The target is bacterial translation initiation factor IF-1.

Target sequence: MSKKDVIRARGEVTEVLPDSMYRVKLDNDHDALCVASGRMRKNFIRVVVGDRVVVEFSPYDLTRGRIVYRET

Starting minibinder sequence: SMEKYKKIIADLFGEEVLKELLKYALEGVKDDEAFNSAFFNFIIWLTKNKGFSEFSPEERKIIFESFYEIVEALRKKLEELENQ

Structure prediction before any mutation:
């Protein structure tokens, strides 16, 4: 049986920070400090306040997330 | 079986934590989205009520693994009932 490796959640970007960091308010009202994925940075995908994003977390640390997808 | 994990949680974190874990686990049986939301909400509850931010890495692993296995056990039980 496969073990779950990541916890995915959706949220809205509330603050753009230096060094490709973002503050995201998740749909469950949790506030998370997130980094853009390496793929998003390499492809110059711009993320702005108000964007809806998909974030991945380690199940062992839900305080830091990685933005893997920007929803339109 | 889920009884092993229920005992681990009760022994390490107390009956109140077990009760809340089971409540959220039931909410998380439908699909992966429900699982993610339920687990996240359970951890938020732990943080506010039991200081989860102070838990060791090993305790966090036990909590996630127990939650995951209990949800999986509940899913299998529902599957069995559906096939009767």
């Amino acid at each position: 049986m496969s073990k779950k490796d990541v916890i995915r959640a959706r949220g809205e970007v509330t603050e753009v920070l230096p060094d490709s960091m973002y503050r995201v308010k998740l749909d469950n009202d949790h506030d998370a400090l997130c980094v853009a994925s390496g793929r998003m940075r390499k492809n110059f995908i711009r993320v702005v306040v108000g964007d809806r994003v998909v974030v991945e977390f380690s199940p062992y640390d839900l305080t830091r997330g990685r933005i893997v997808y920007r929803e339109t | 079986s889920m009884e092993k994990y229920k005992k681990i949680i009760a022994d390490l974190f107390g009956e109140e934590v077990l009760k809340e874990l089971l409540k959220y686990a039931l909410e998380g049986v439908k699909d992966d989205e429900a699982f993610n939301s339920a687990f996240f909400n359970f951890i938020i509850w732990l943080t506010k009520n039991k200081g989860f931010s102070e838990f060791s890495p090993e305790e966090r692993k036990i909590i996630f693994e127990s939650f995951y296995e209990i949800v999986e056990a509940l899913r299998k039980k529902l599957e069995e009932l559906e096939n009767q």

All structures and outcomes here are computed rather than measured, so each statement about binding is a prediction drawn from a modeled interface.

Round 1 tests K61I, which brings no predicted gain or loss, so the starting design stays in place. In helix 4 of the binder, K61 rests against target Y60, and isoleucine does the same. The contact probably relies on the hydrocarbon part of the lysine more than on its charge.

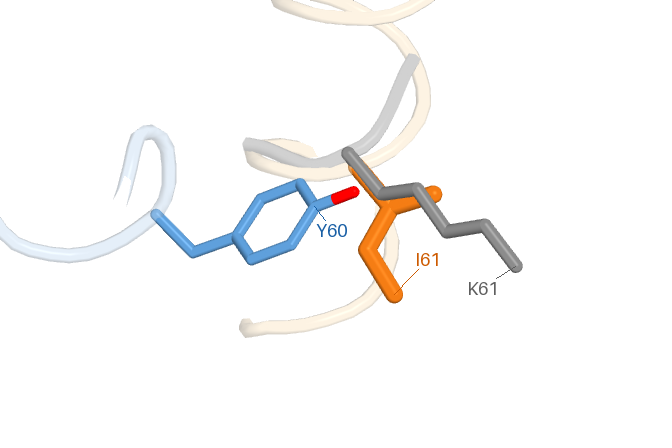
K61I beside target Y60, with the old side chain in gray, the new one in orange and the target residue in blue. Throughout, dashed lines are the polar contacts of just the one model drawn; the description keeps to bonds found in a majority of the models.

In round 2, predicted binding after K76R is essentially unchanged, and the mutation is set aside. Binder K76, farther along helix 4, only grazes target M1. Arginine keeps the positive charge and makes no lasting contact, which suggests that the brush with M1 is worth little.

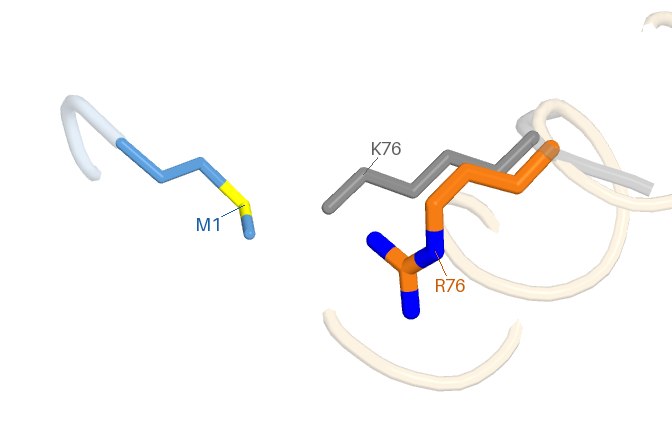
K76R, shown with target M1.

With P57L in round 3, the binder is predicted to hold the target far more tightly, and this becomes the best design so far. The proline in helix 4 has no stable contact with the target, whereas leucine reaches target Y60. Covering more of that aromatic ring with a nonpolar side chain is the likely benefit, though removing proline may also alter the local backbone. Binder E72 loses its contact with target M1, apparently at little cost.

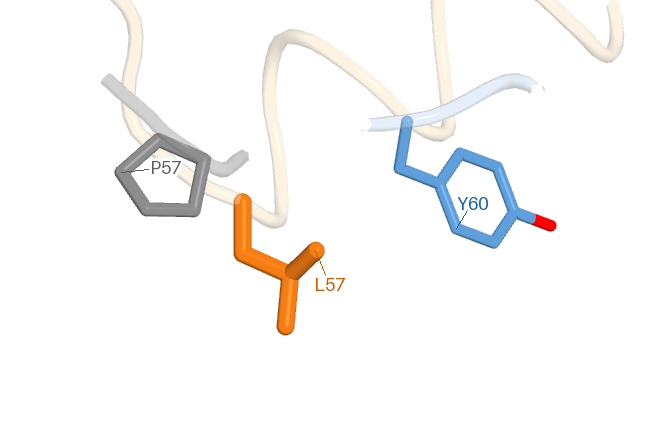
P57L, shown with target Y60.

The V29T variant of round 4 is expected to bind no better and no worse, so V29 stays. This binder position lies in a loop, and neither valine nor its similarly shaped polar counterpart engages the target. Elsewhere, binder F40 picks up a contact with target A9 without any evident benefit.

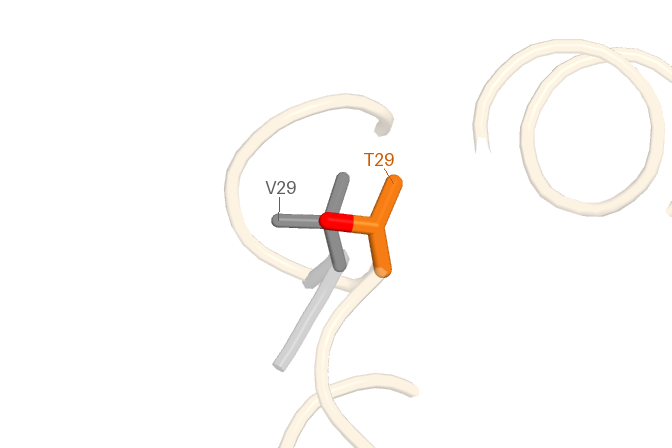
V29T, with no target residue near enough to draw.

Modeled binding after N41E, in round 5, is about the same, and the mutation is not kept. Binder N41 in helix 3 makes only glancing contact with target N28, as does the glutamate. So light a contact seems indifferent to whether the side chain is a neutral amide or an acid.

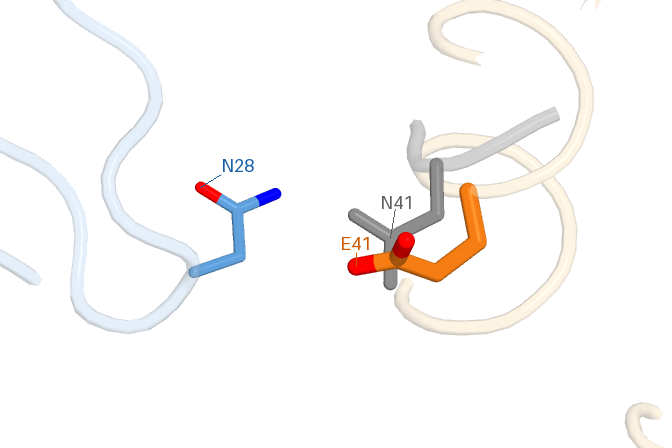
N41E, shown with target N28.

Once F35D is made in round 6, the binder is predicted to hold the target far more loosely, so F35 is retained. The phenylalanine in helix 3 lies against target K4, and an aromatic ring is a good partner for the long hydrocarbon stem of a lysine. The aspartate variant cannot be placed reliably on the target, so its contacts are unknown. Although its charge complements lysine, aspartate is probably too short and polar to replace the ring.

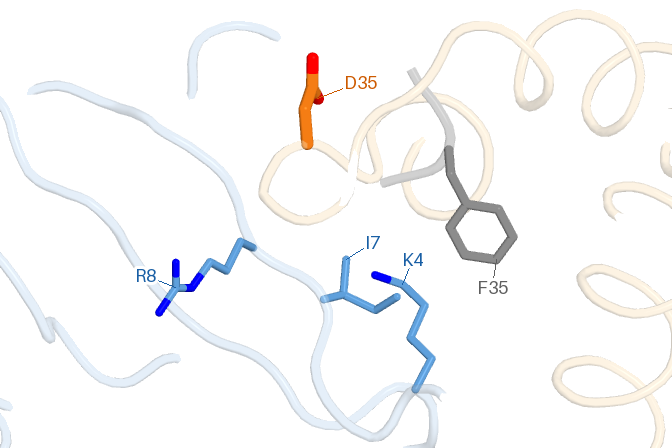
F35D laid onto the earlier design's pose, with target K4, I7 and R8.

The F39Y variant of round 7 is a keeper, predicted to bind the target better, and the best design so far now carries P57L/F39Y. Binder F39 in helix 3 sits against target I7 and P59. Tyrosine preserves that packing and adds a hydrogen bond to the backbone of target P59. That bond is the likely source of the gain, since the added hydroxyl finds a polar partner while the ring keeps its nonpolar neighbors.

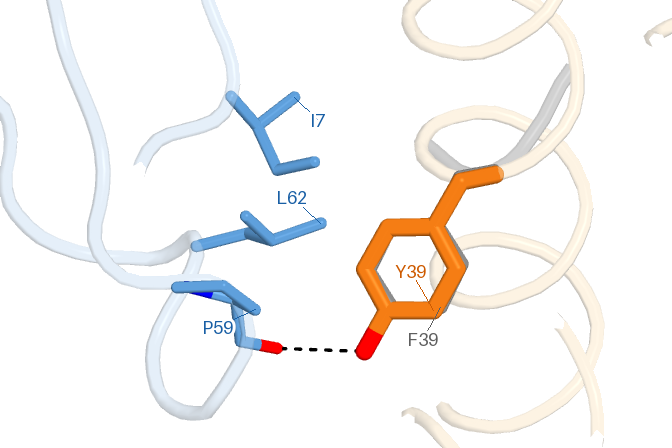
F39Y, shown with target I7, P59 and L62.

In round 8, predicted binding after Y39I/F64R is greatly reduced, and both mutations are dropped. Beforehand, binder Y39 contacts target I7 and P59 and bonds to the P59 backbone, while binder F64 in helix 4 nestles among target K4, P59 and Y60. The variant has no dependable bound arrangement. Isoleucine lacks both the ring and the hydroxyl, and arginine brings a positive charge near target K4. Either could do harm, and this round cannot separate them.

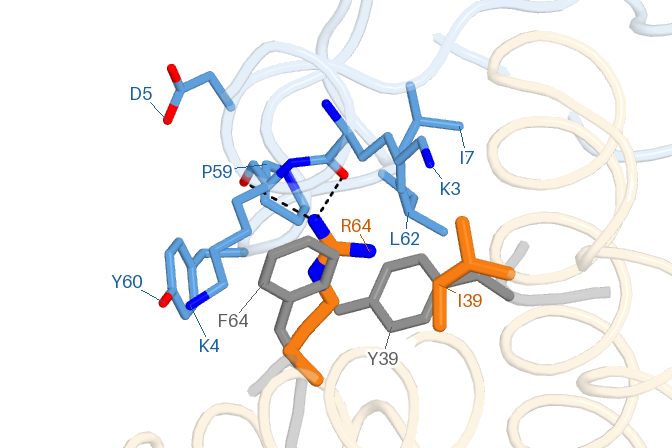
Y39I/F64R, shown with target residues including K4, I7, P59 and Y60.

With E65D in round 9, the binder is expected to bind as before, so E65 remains. The glutamate in helix 4 only skims target K3. The shorter aspartate forms a salt bridge with it, and binder F64 also gains a contact with that lysine. These additions bring no predicted advantage, perhaps because a charge pair at the edge of an interface must compete with water.

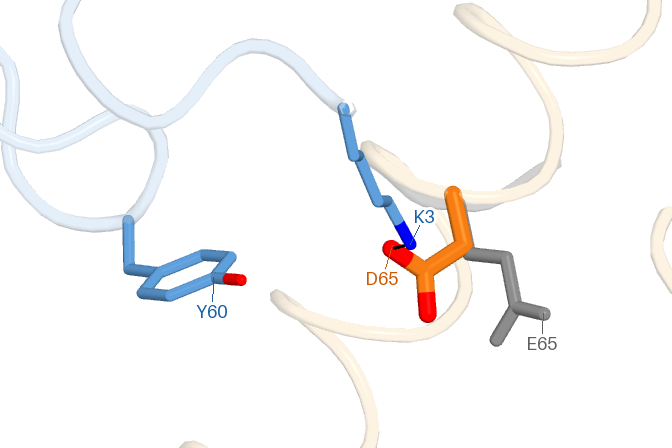
E65D, shown with target K3 and Y60.

The N36Y variant of round 10 is one to drop, as it is predicted to bind the target worse. Binder N36 in helix 3 hydrogen bonds to target K4 and touches target I7. Tyrosine keeps the I7 contact and both packs against and hydrogen bonds to target R8, but gives up the bond to K4. Other contacts go too: the salt bridge from binder D32 to target K4, the packing of binder F35 on that lysine, and the contact of binder Y68 with target K3. The bulky ring seems to unsettle the grip around target K4, at a cost its new contacts do not repay.

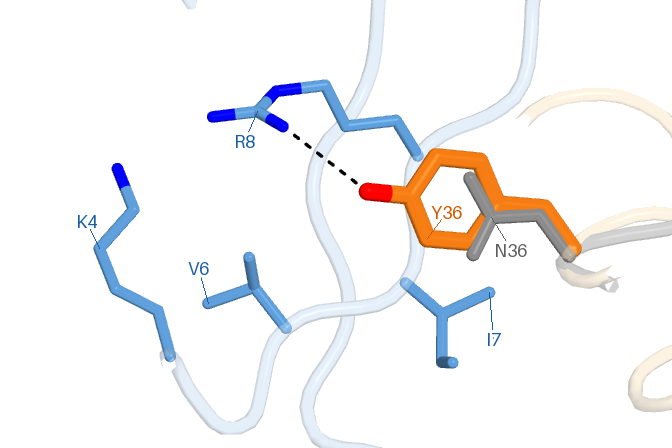
N36Y, shown with target K4, V6, I7 and R8.

Computed binding after Y39K, in round 11, falls sharply, and Y39 is kept. The binder's tyrosine covers target I7 and P59 and bonds to the P59 backbone, while the lysine variant yields no trustworthy placement. A flexible, charged side chain probably suits this largely nonpolar patch poorly. Phenylalanine and tyrosine both fit here, which points to a preference for an aromatic ring.

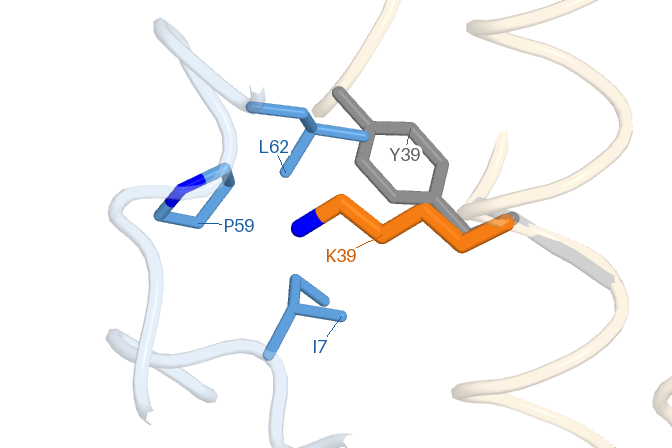
Y39K laid onto the earlier design's pose, with target I7, P59 and L62.

Given R60V in round 12, the binder is predicted to hold the target much as before, and the mutation is not carried forward. Binder R60 in helix 4 leans on target Y60 and hydrogen bonds to its backbone. Valine keeps the packing without the bond, so that hydrogen bond appears dispensable.

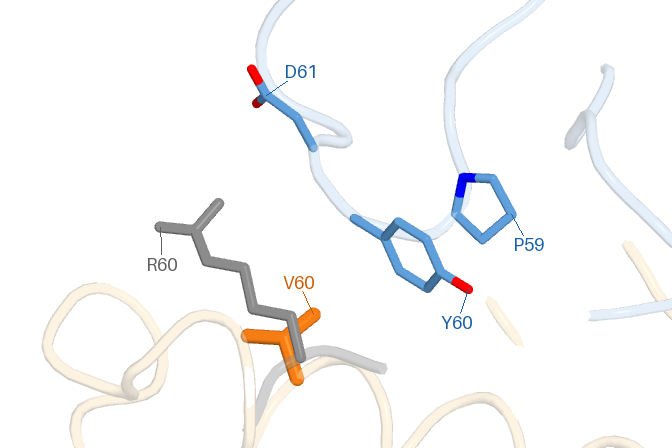
R60V, shown with target P59, Y60 and D61.

The F40I/F52Y variant of round 13 is predicted to bind the target better and is kept, joining P57L/F39Y in the best design so far. In helix 3, binder F40 contacts target L26, H30, F57 and L62, whereas the smaller, branched isoleucine settles against target I7 and L62. In a loop, binder F52 just brushes target Y60, and tyrosine lightly touches target P59 as well. Isoleucine may fit the aliphatic patch more comfortably, or tyrosine may suit the rim of the interface better. Neither mutation is tested alone, so the credit belongs to the pair.

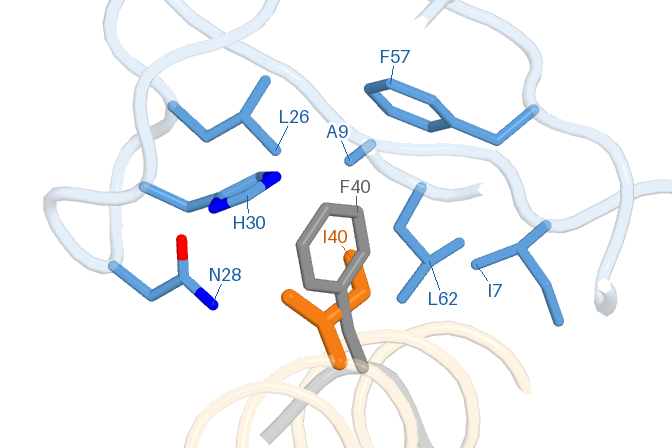
F40I, shown with target residues including I7, L26, H30, F57 and L62.

In round 14, expected binding after E69L stays level, and E69 is retained. This glutamate in the binder's helix 4 has only a marginal contact with target M1, and leucine has no persistent partner on the target. A nonpolar side chain presumably adds little unless it has a surface to cover.

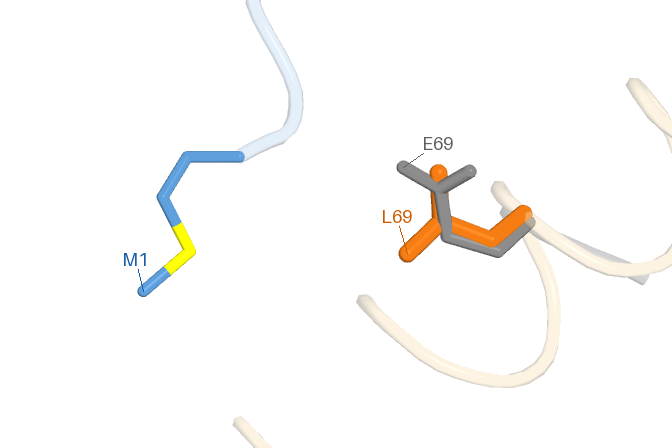
E69L, shown with target M1.

Once F35H/R60P is introduced in round 15, the binder is predicted to bind far more loosely, and the pair is discarded. The mutations replace binder F35, which lies against target K4, and binder R60, which contacts target Y60 and bonds to its backbone. No convincing complex emerges for the variant. Histidine is smaller and more polar than phenylalanine, and proline may distort helix 4. Since valine is tolerated at binder position 60, any harm there more likely comes from proline's effect on the backbone than from losing arginine, but the share due to each mutation is unknown.

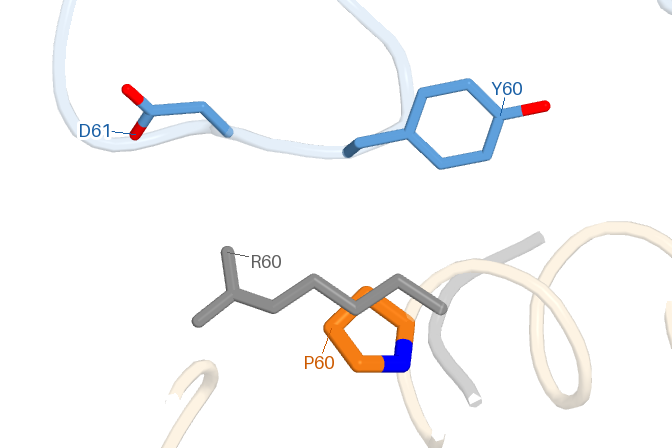
R60P, shown with target Y60 and D61.

The E20K variant of round 16 shows neither gain nor loss in predicted binding and is left behind. Binder position 20 is in helix 2, where neither side chain stays in touch with the target, which probably explains why reversing the charge matters so little. Binder Y39 loses a contact with target L62, with no apparent consequence.

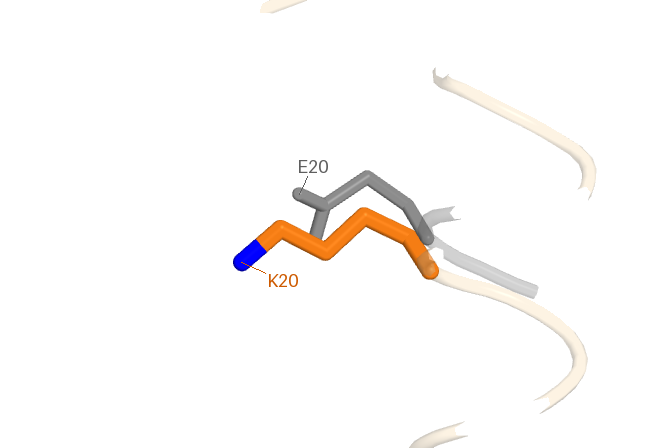
E20K, with no target residue near enough to draw.

Predicted binding after K61Q, in round 17, is about unchanged, so K61 stays. Glutamine rests on target Y60 just as the binder's lysine does. Together with K61I, this suggests that charged, polar and nonpolar side chains can all supply the contact.

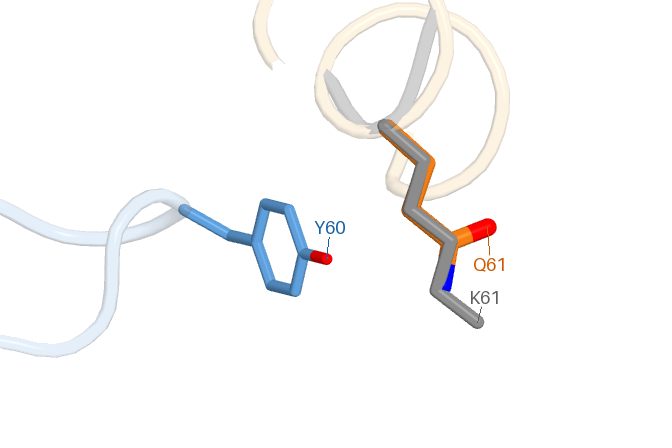
K61Q, shown with target Y60.

With N36R/F64I in round 18, the binder is expected to hold the target much more weakly, and neither mutation is kept. In the best design so far, binder N36 hydrogen bonds to target K4 and the backbone of target R8 while fitting against I7 and R8. Binder F64 spans target K4, P59 and Y60. The variant's position on the target is too uncertain to assign contacts. Arginine may crowd the site and repel the basic residues there, and isoleucine may leave a gap where the ring was, but their effects cannot be told apart.

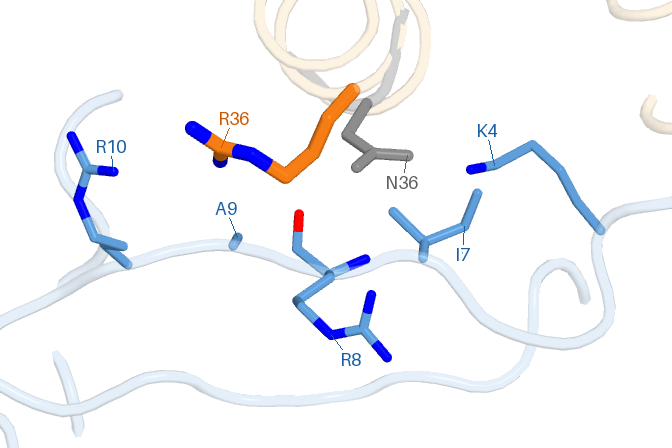
N36R laid onto the earlier design's pose, with target K4, I7, R8, A9 and R10.

The F35E variant of round 19 is dropped, with worse predicted binding. Glutamate trades the packing of binder F35 on target K4 for a salt bridge to the same lysine, and binder N36 loses its packing against target R8. The setback is smaller than that of F35D on an earlier design, perhaps because the longer acid can reach the lysine's charge. Both results suggest that covering target K4 from this position is worth more than pairing with it electrostatically.

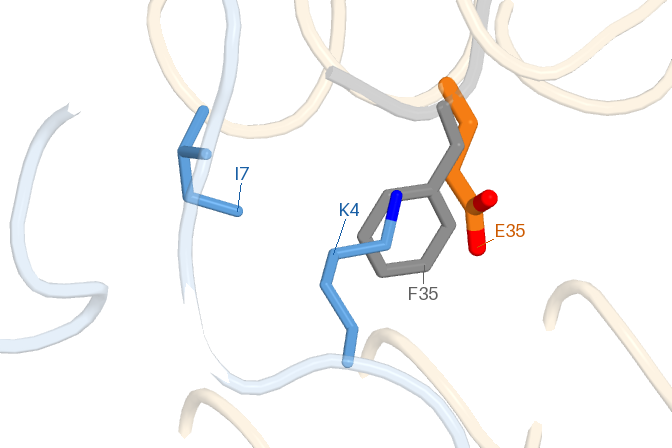
F35E, shown with target K4 and I7.

The best design overall carries F39Y/F40I/F52Y/P57L. It is predicted to bind far better than the starting design, and its interface is modeled with confidence.

Final sequence: SMEKYKKIIADLFGEEVLKELLKYALEGVKDDEAFNSAYINFIIWLTKNKGYSEFSLEERKIIFESFYEIVEALRKKLEELENQ

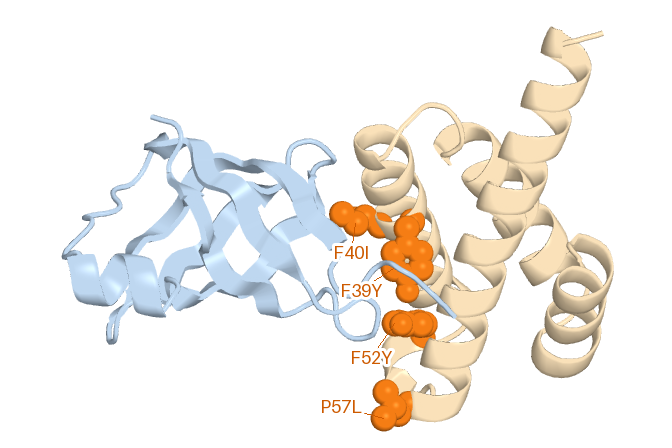
The whole final complex, with the target in pale blue, the binder in pale orange and the side chains that differ from the start as orange spheres.

The predictions favor a binder that uses helices 3 and 4 to surround target K4 and cover the patch formed by target I7, P59, Y60 and L62. Around target K4, binder F35, F64 and Y68 provide aromatic packing, D32 provides a salt bridge, and the compact amide of N36 hydrogen bonds to both the lysine and the backbone of target R8. Phenylalanine at binder position 35 and asparagine at 36 fare better than every replacement tried.

On the nonpolar patch, the predictions favor tyrosine at binder position 39, where it combines ring packing with a bond to the backbone of target P59, and leucine at 57, against target Y60. Binder I40, lying on target I7 and L62, is favored in combination with binder Y52. The remaining contacts include binder I43 on target L62, binder I44 on target H30 and a salt bridge from binder E33 to target R10, none of them tested by mutation.

Binder positions 60 and 61 accept other side chains that still touch target Y60, and the substitutions tried at 20, 29, 41, 65, 69 and 76 make little predicted difference. The changes to avoid in the binder are an acid at 35, a bulky ring at 36 and lysine at 39. Replacing F64 or putting proline at 60 also looks risky, although that evidence comes only from paired mutations. Across these positions, the predictions favor keeping the existing packing intact and adding to it over trading it for a new charge pair.